Designing a minibinder against Sedlin

The target is Sedlin from Saccharomycetales: MTILFVSLISRDNRPLYIQPFVAGSAADERTANELLKYNFLSHMSLDIFESPFAQPAPDPNTKKTYVLLFVQDGVYVFGHQTSTGLRIVVGATRAENELPDEGLNGVFADIQRAYLKLVCNPFKTIESENEEIENPRFDRQIKEAVARWENRSLST

The starting binder is: GYSEILRELKSVLKQLKSLNNDSPRYKLVILITKYAIKLVEKKIKNGHDSEEDEYNQFLLRKFIKRLRRLKEEFKKEDEEKKKKKHN

A model of the two together, with the target as the first chain:
């Protein structure tokens, strides 16, 4: 499974952040169209978290904190709403059912941790929870979280 | 159906384009609305599919509702800018 994008949405349904993971040149028309696709998918997910479809199923066998929101054009869009109302969205290329039960739990946890570090900083650059995130350190932390997740199988 | 959704998307795109707004957020909303139109046109061309199409249409109707709310927000922003210019 390959992660294609990570997106954050405030509890007021305001888009905060999107980080795409596309192959190829940023000036390439195909890459620009992929970025637009991921922005569209992130926006499609905005109101889903208020519906019953976004709540985790009570299934003690999976131990997953996230749910599959929808599938569009071969992109699996997963979501998790944290206890503070932050909404984390992850788009990926294939079904998680080919992975261990812990699938995306680690990457969702790492993303939440990165966000908490950003907003709890006493010299913070975020004025409100609805403000778009423009922070190079946060960008690095998200990229590192995805890289750690994608490389987890190499140590075995 | 998708034909109705396409008409609504095109209508809201026309309304959005009529605004005098140039913020990055507004420009992104224009682009994703255009992307949604291309997606729905592709669905119509390839024919409809079963229960997956019902869920996709539900999501697209929620998206259109959000676009209408965003249109009103951008309209308010433009009106506030005009008031500041005349003061």
């Amino acid at each position: 499974m390959t992660i294609l994008f990570v997106s954050l949405i405030s509890r007021d349904n305001r888009p905060l952040y999107i980080q795409p993971f596309v192959a190829g040149s940023a000036a390439d028309e195909r890459t620009a169209n992929e970025l637009l696709k991921y922005n569209f998918l992130s926006h499609m997910s905005l109101d889903i978290f208020e519906s019953p479809f976004a709540q985790p199923a009570p299934d003690p066998n999976t131990k997953k904190t996230y749910v599959l929101l929808f599938v569009q054009d071969g992109v699996y869009v997963f979501g998790h709403q944290t206890s503070t109302g932050l909404r984390i969205v992850v788009g990926a290329t294939r079904a998680e059912n080919e992975l261990p039960d812990e699938g995306l739990n680690g990457v969702f946890a790492d993303i939440q941790r990165a966000y908490l570090k950003l907003v709890c900083n006493p010299f913070k650059t975020i004025e409100s929870e609805n403000e778009e995130i423009e922070n190079p350190r946060f960008d690095r932390q998200i990229k590192e979280a995805v890289a750690r997740w994608e490389n987890r199988s190499l140590s075995t | 159906g998708y034909s109705e959704i396409l008409r609504e998307l095109k209508s809201v795109l026309k309304q959005l384009k009529s605004l005098n707004n140039d913020s990055p957020r507004y420009k992104l909303v224009i682009l994703i609305t255009k992307y949604a139109i291309k997606l729905v046109e592709k669905k119509i061309k390839n024919g409809h599919d079963s229960e997956e199409d019902e869920y996709n249409q539900f999501l697209l109707r929620k998206f259109i509702k959000r676009l209408r709310r965003l249109k009103e927000e951008f309209k308010k922003e433009d009106e506030e800018k005009k008031k500041k210019k005349h003061n």

All structures here, and all verdicts on whether binding rises, falls or holds, are computed rather than measured.

1. Our first reference is the starting binder. Its Ile32 rests on target Asn39, Phe40 and His43, its Lys43 grazes target Gln72, and its Lys62 lies against target Asp47. With threonine in place of Ile32, arginine in place of Lys43 and glutamate in place of Lys62, would binding stay the same? No, it is predicted to fall sharply, with no reliable pose. Threonine offers less nonpolar surface, and glutamate may repel Asp47.

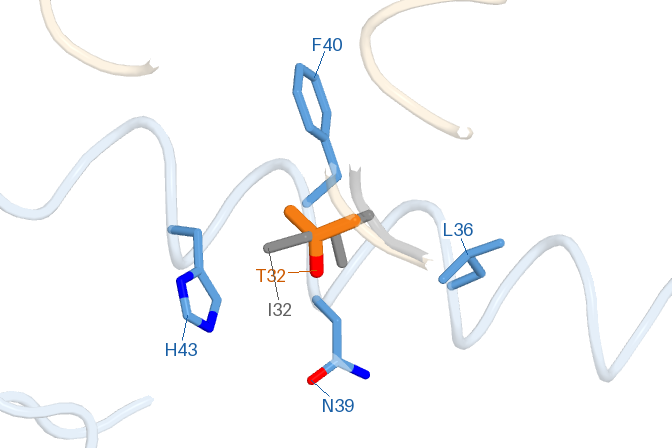
Threonine in place of Ile32, overlaid on the earlier pose near target Asn39, Phe40 and His43, with the old side chain gray, the new one orange and target residues blue. Throughout, dashed lines are the polar contacts of just the one model drawn; some don't hold up in repeat predictions, and the text doesn't count them.

2. What is the likely effect of glutamate in place of Arg25, leucine in place of Ala36 and tryptophan in place of Leu60? The originals respectively sit near the target's like-charged Arg14, touch its Phe40, and brush its Phe40 and Met44. Expect a large loss in binding. The complex becomes uncertain, perhaps because two bulkier side chains crowd Phe40.

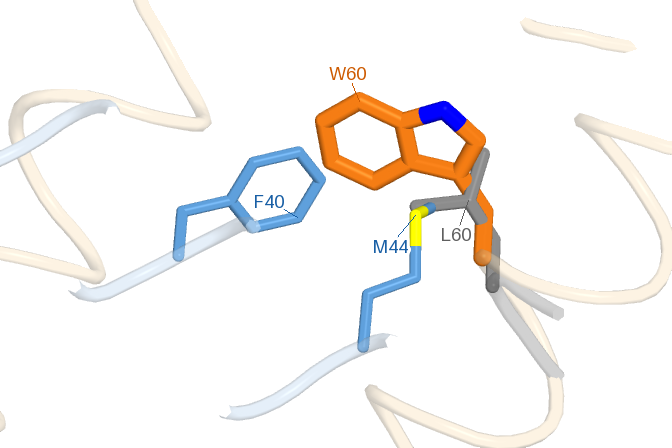
Tryptophan in place of Leu60, beside target Phe40 and Met44.

3. Binder Tyr35 covers target Leu36, Lys37 and Phe40, and Asn56 skims target Val71 and Gln72. Arg66 touches the target's Leu46, hydrogen-bonds to its Asn13 backbone and forms a salt bridge with its Asp47. Would arginine in place of Tyr35, histidine in place of Asn56 and leucine in place of Arg66 improve the binder? Probably not; it looks far worse, with no dependable pose. Losing both an aromatic ring and a salt bridge could explain this.

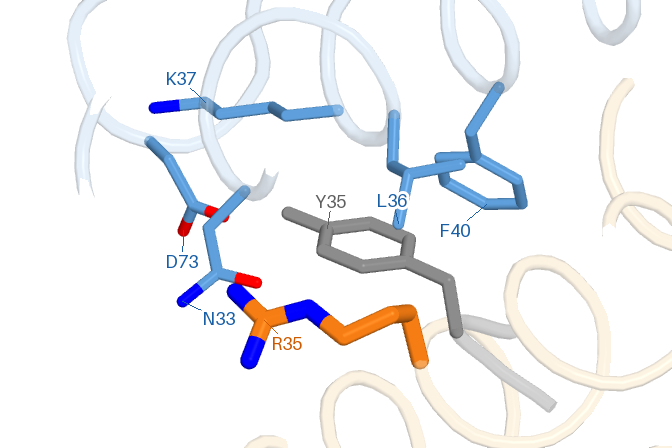
Arginine in place of Tyr35, near target Leu36, Lys37 and Phe40.

4. Binder Tyr55 lies on target Phe53 and Phe70 and hydrogen-bonds to the target's Leu69 backbone, while Ile32 and Leu60 flank target Phe40. Should we worry about leucine in place of Ile32, histidine in place of Tyr55 and aspartate in place of Leu60? Yes, binding is predicted to worsen greatly. No clear pose emerges, and aspartate's charge beside nonpolar target residues is one suspect.

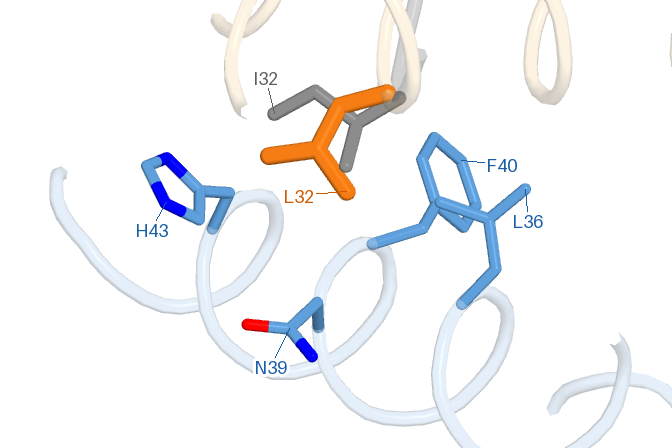
Leucine in place of Ile32, overlaid on the earlier pose near target Asn39, Phe40 and His43.

5. Would binding suffer with asparagine in place of Lys43, methionine in place of Tyr55 and isoleucine in place of Leu60? Of the originals, only Tyr55 is well engaged, at target Phe53, Leu69 and Phe70. No, predicted binding holds about steady. None of the new residues keeps a lasting contact, though binder Tyr35 gains a hydrogen bond to target Asp73. Tyr55 appears dispensable here, but the reference stays.

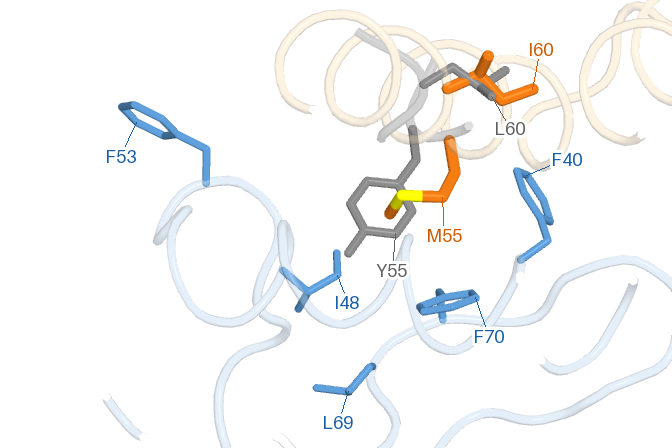
Methionine in place of Tyr55 and isoleucine in place of Leu60, with target Phe40, Phe53 and Phe70.

6. Binder Leu28 leans on target Asn39, Lys38 has no stable contact, and Asn56 just reaches target Val71 and Gln72. With isoleucine in place of Leu28, phenylalanine in place of Lys38 and valine in place of Asn56, would binding be unchanged? No, it is expected to decrease, and the pose is uncertain. Isoleucine and valine branch close to the backbone, which may suit these helices less well.

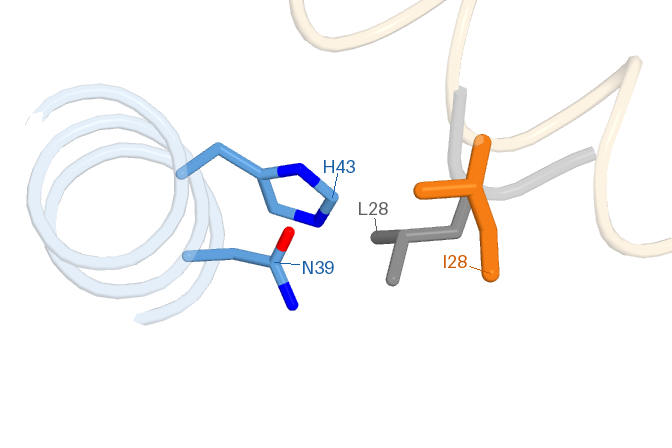
Isoleucine in place of Leu28, near target Asn39 and His43.

7. Binder Leu59 nestles among target Met44, Ile48 and Phe70, Arg69 pairs with target Asp47, and Arg25 is near target Arg14. What follows from phenylalanine in place of Arg25, histidine in place of Leu59 and threonine in place of Arg69? Likely a large loss in binding, with no trustworthy pose. Polar histidine probably suits that greasy patch poorly, and threonine cannot form a salt bridge.

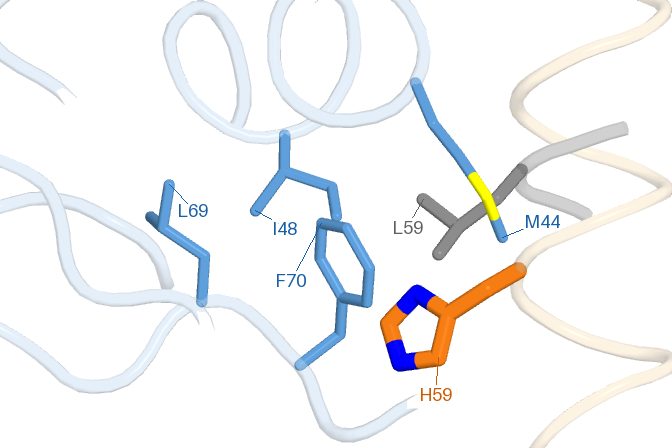
Histidine in place of Leu59, among target Met44, Ile48 and Phe70.

8. Would asparagine in place of Leu39, arginine in place of Leu59 and leucine in place of Arg66 make a better binder? The originals respectively meet the target at Phe40 and Gln72, the Met44 patch, and Asp47. Probably not; it looks much worse, and the model cannot place it reliably. The swaps may invert the chemistry needed, putting charge on a nonpolar patch and hydrocarbon beside an acid.

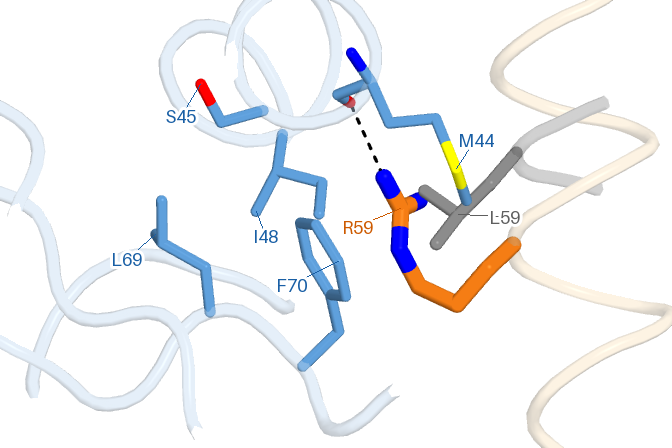
Arginine in place of Leu59, among target Met44, Ile48 and Phe70.

9. Binder Leu28, Ala36 and Arg69 contact target Asn39, Phe40 and Asp47 respectively. Might methionine in place of Leu28, glutamate in place of Ala36 and glutamate in place of Arg69 wreck binding? Yes, a steep drop is predicted, with no settled pose. One glutamate would press a charge against Phe40, and the other could repel Asp47.

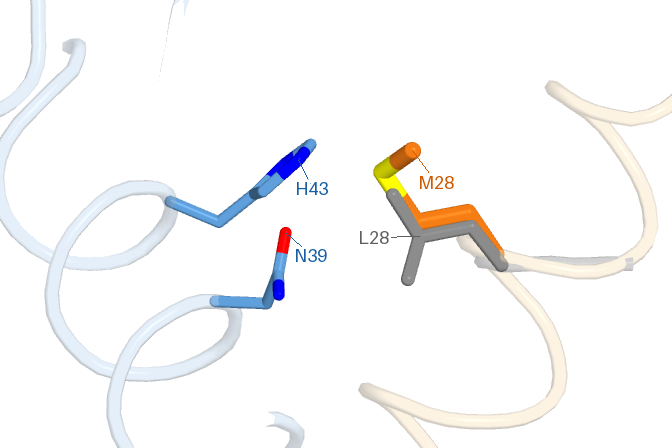
Methionine in place of Leu28, overlaid on the earlier pose near target Asn39 and His43.

10. Binder Phe63 sits on target Phe40 and His43, Leu39 on target Phe40 and Gln72, and Tyr55 on target Phe53 and Phe70. Would threonine in place of Leu39, isoleucine in place of Tyr55 and tyrosine in place of Phe63 hurt binding? No, it is predicted to stay about level. Thr39 only brushes Gln72, Ile55 keeps Phe53 and Tyr63 keeps His43. New contacts, including a hydrogen bond from binder Asn56 to target Gln72, may offset the losses. The reference is unchanged.

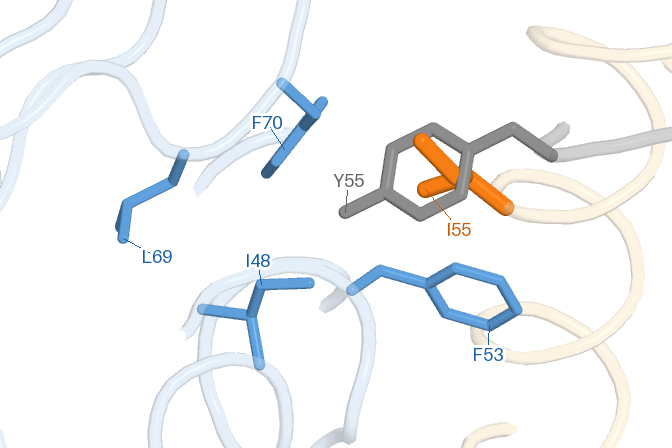
Isoleucine in place of Tyr55, near target Phe53 and Phe70.

11. Binder Lys62 lies against target Asp47, while Glu8 and Lys76 have no lasting contact. With glycine in place of Glu8, leucine in place of Lys62 and arginine in place of Lys76, would binding remain the same? No, it is predicted to increase. Leu62 still touches Asp47, and binder Arg66 now packs against target His43 and hydrogen-bonds to its side chain and backbone. Leucine may help seat Arg66, though no swap is tested alone. All three carry forward into the new reference.

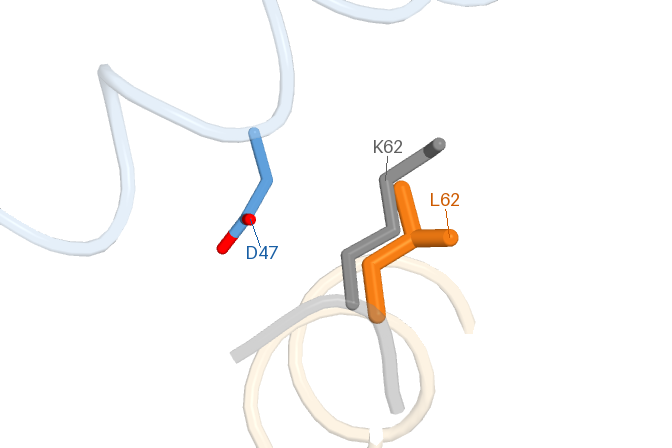
Leucine in place of Lys62, beside target Asp47.

12. Binder Tyr55 now touches target Phe70 and bonds to the backbone of target Ala54 and Leu69, Lys42 grazes target Asp73, and Lys65 has no steady partner. What should we expect from glutamate in place of Lys42, glycine in place of Tyr55 and arginine in place of Lys65? Likely a loss in binding. None of the three holds a contact, and binder Arg66 loses a hydrogen bond to target His43. Since other residues were tolerated at 55, glycine's tendency to loosen helices is a plausible cause.

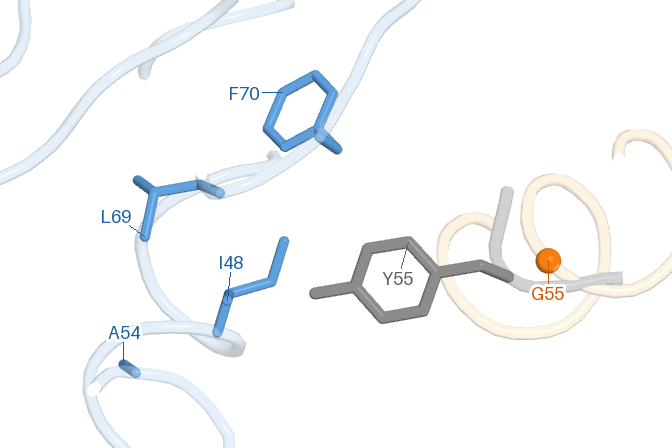
Glycine in place of Tyr55, near target Ala54, Leu69 and Phe70.

13. Binder Glu52 skims target Val71, Leu59 fills the target's Met44 patch, and Leu62 touches target Asp47. Would tyrosine in place of Glu52, tyrosine in place of Leu59 and glutamine in place of Leu62 help? Probably not; the design looks far worse and has no convincing pose. Tyrosine may be too large and polar for position 59.

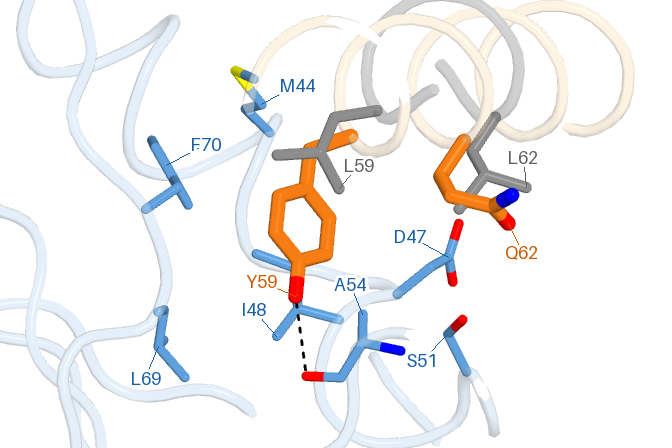
Tyrosine in place of Leu59 and glutamine in place of Leu62, with target Met44, Asp47, Ile48 and Phe70.

14. Is there cause for concern in histidine in place of Leu39, isoleucine in place of Leu59 and histidine in place of Leu62? These leucines respectively meet target Phe40 and Gln72, the Met44 patch, and Asp47. Yes, binding is predicted to weaken. His39 and Ile59 keep their partners, and His39 adds a hydrogen bond to Gln72. However, His62 hardly reaches Asp47, and binder Arg66 lets go of target His43, which may account for the decline.

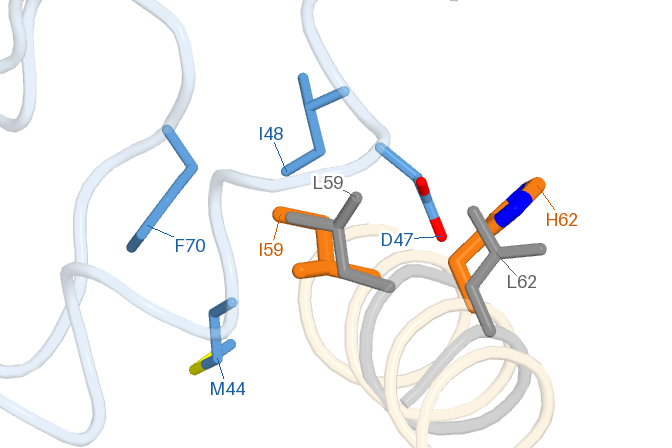
Isoleucine in place of Leu59 and histidine in place of Leu62, with target Met44, Asp47, Ile48 and Phe70.

15. Binder Ile32 rests on target Phe40 and its neighbors, Tyr55 on target Phe70, and Arg66 on target His43, Leu46 and Asp47. Would binding suffer with lysine in place of Ile32, phenylalanine in place of Tyr55 and lysine in place of Arg66? Yes, it is expected to. The binder takes a different pose, with Lys32 on target Cys120, Lys66 grazing target Ile126 and Glu127, and Phe55 free. A charge at 32 may be incompatible with the original site.

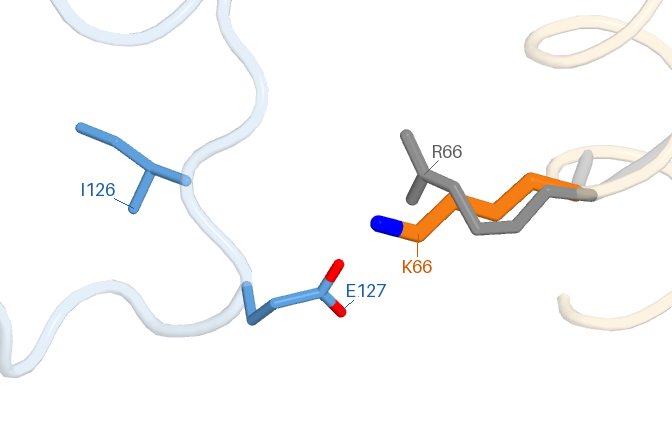
Lysine in place of Arg66, near target Ile126 and Glu127, with the old binder overlaid on the new pose.

16. Binder Leu31 touches target Leu36, while Ile32 and Leu39 share target Phe40. With phenylalanine in place of Leu31, valine in place of Ile32 and phenylalanine in place of Leu39, would binding hold? No, it is predicted to plunge, leaving the pose in doubt. All three remain nonpolar, so shape probably matters too.

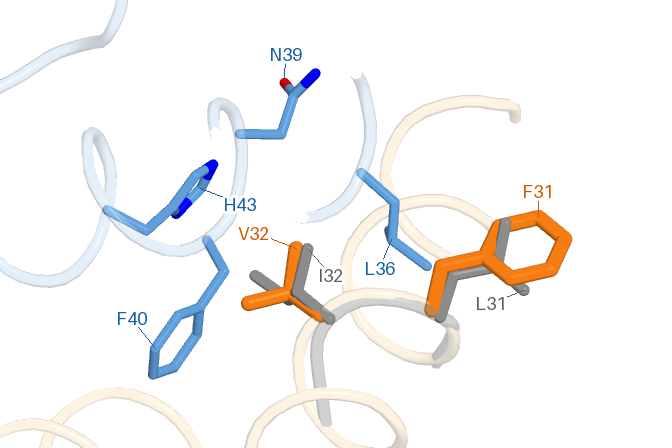
Valine in place of Ile32 and phenylalanine in place of Leu31, overlaid on the earlier pose near target Leu36 and Phe40.

17. Binder Arg66 and Arg69 form salt bridges with target Asp47 and Glu50 respectively, and Ile32 sits on target Phe40. What is the likely effect of valine in place of Ile32, leucine in place of Arg66 and asparagine in place of Arg69? Likely a severe loss in binding, without a reliable pose. Neither salt bridge can form, and the shorter valine may leave a gap.

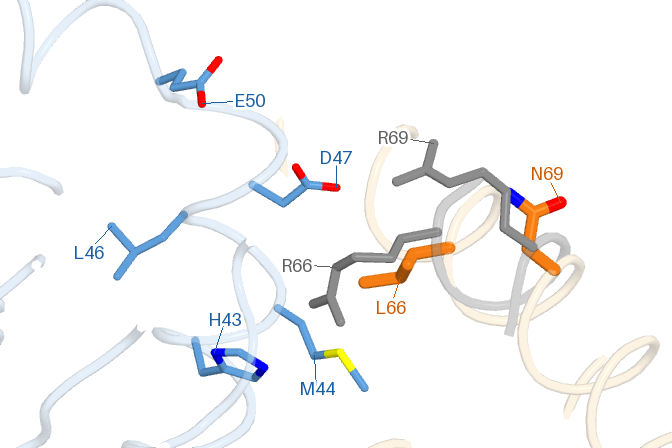
Leucine in place of Arg66 and asparagine in place of Arg69, near target His43, Asp47 and Glu50.

18. Binder Pro24, Arg25 and Gly47 make no steady target contact in the reference. Would serine in place of Pro24, tyrosine in place of Arg25 and leucine in place of Gly47 improve the binder? Probably, yes. Tyr25 packs on target Arg14, Pro15 and His43 and hydrogen-bonds to His43, which binder Arg66 releases. Binder Phe63 gains contact with target His43, and Leu60 with target Met44. Ser24 and Leu47 stay off the target, so tyrosine's ring and hydroxyl offer the likeliest explanation, though they are not tested alone. All three swaps are kept.

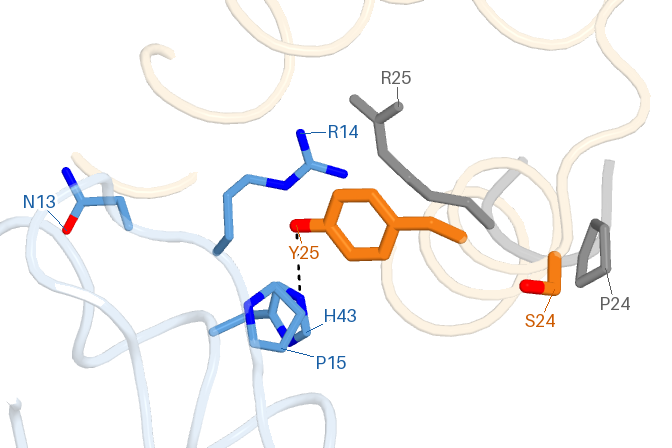
Tyrosine in place of Arg25 and serine in place of Pro24, near target Arg14, Pro15 and His43.

The best design combines steps 11 and 18, and is predicted to bind far better than the start, in a confidently modelled pose: GYSEILRGLKSVLKQLKSLNNDSSYYKLVILITKYAIKLVEKKIKNLHDSEEDEYNQFLLRLFIKRLRRLKEEFKREDEEKKKKKHN

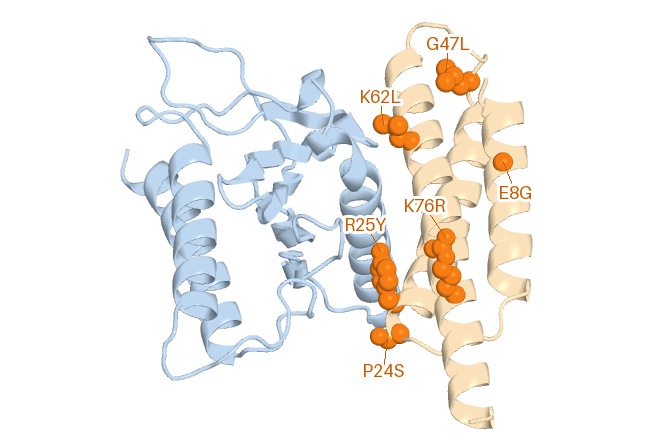
The final complex, with the target pale blue, the binder pale orange and side chains that differ from the start as orange spheres.

What does Sedlin want from a binder? The predictions favor a close-fitting nonpolar face, with binder Ile32, Tyr35, Ala36, Leu39 and Phe63 around target Phe40, Leu28 on target Asn39, and Leu59 among target Met44, Ile48 and Phe70. At the edges, they favor arginines at binder positions 66 and 69 facing target Asp47, and tyrosine at 25 reaching target Arg14, Pro15 and His43. Leucine at 62 accompanies both gains, although it makes no steady contact in the final model. Position 55 is more forgiving, accepting methionine or isoleucine.

The predictions disfavor charge or extra bulk at binder positions 36, 59 and 60, and acidic residues opposite target Asp47. Every design that replaces Ile32, Leu59, Arg66 or Arg69 also scores below its reference, but since swaps always come in threes, the blame on any single position remains an inference.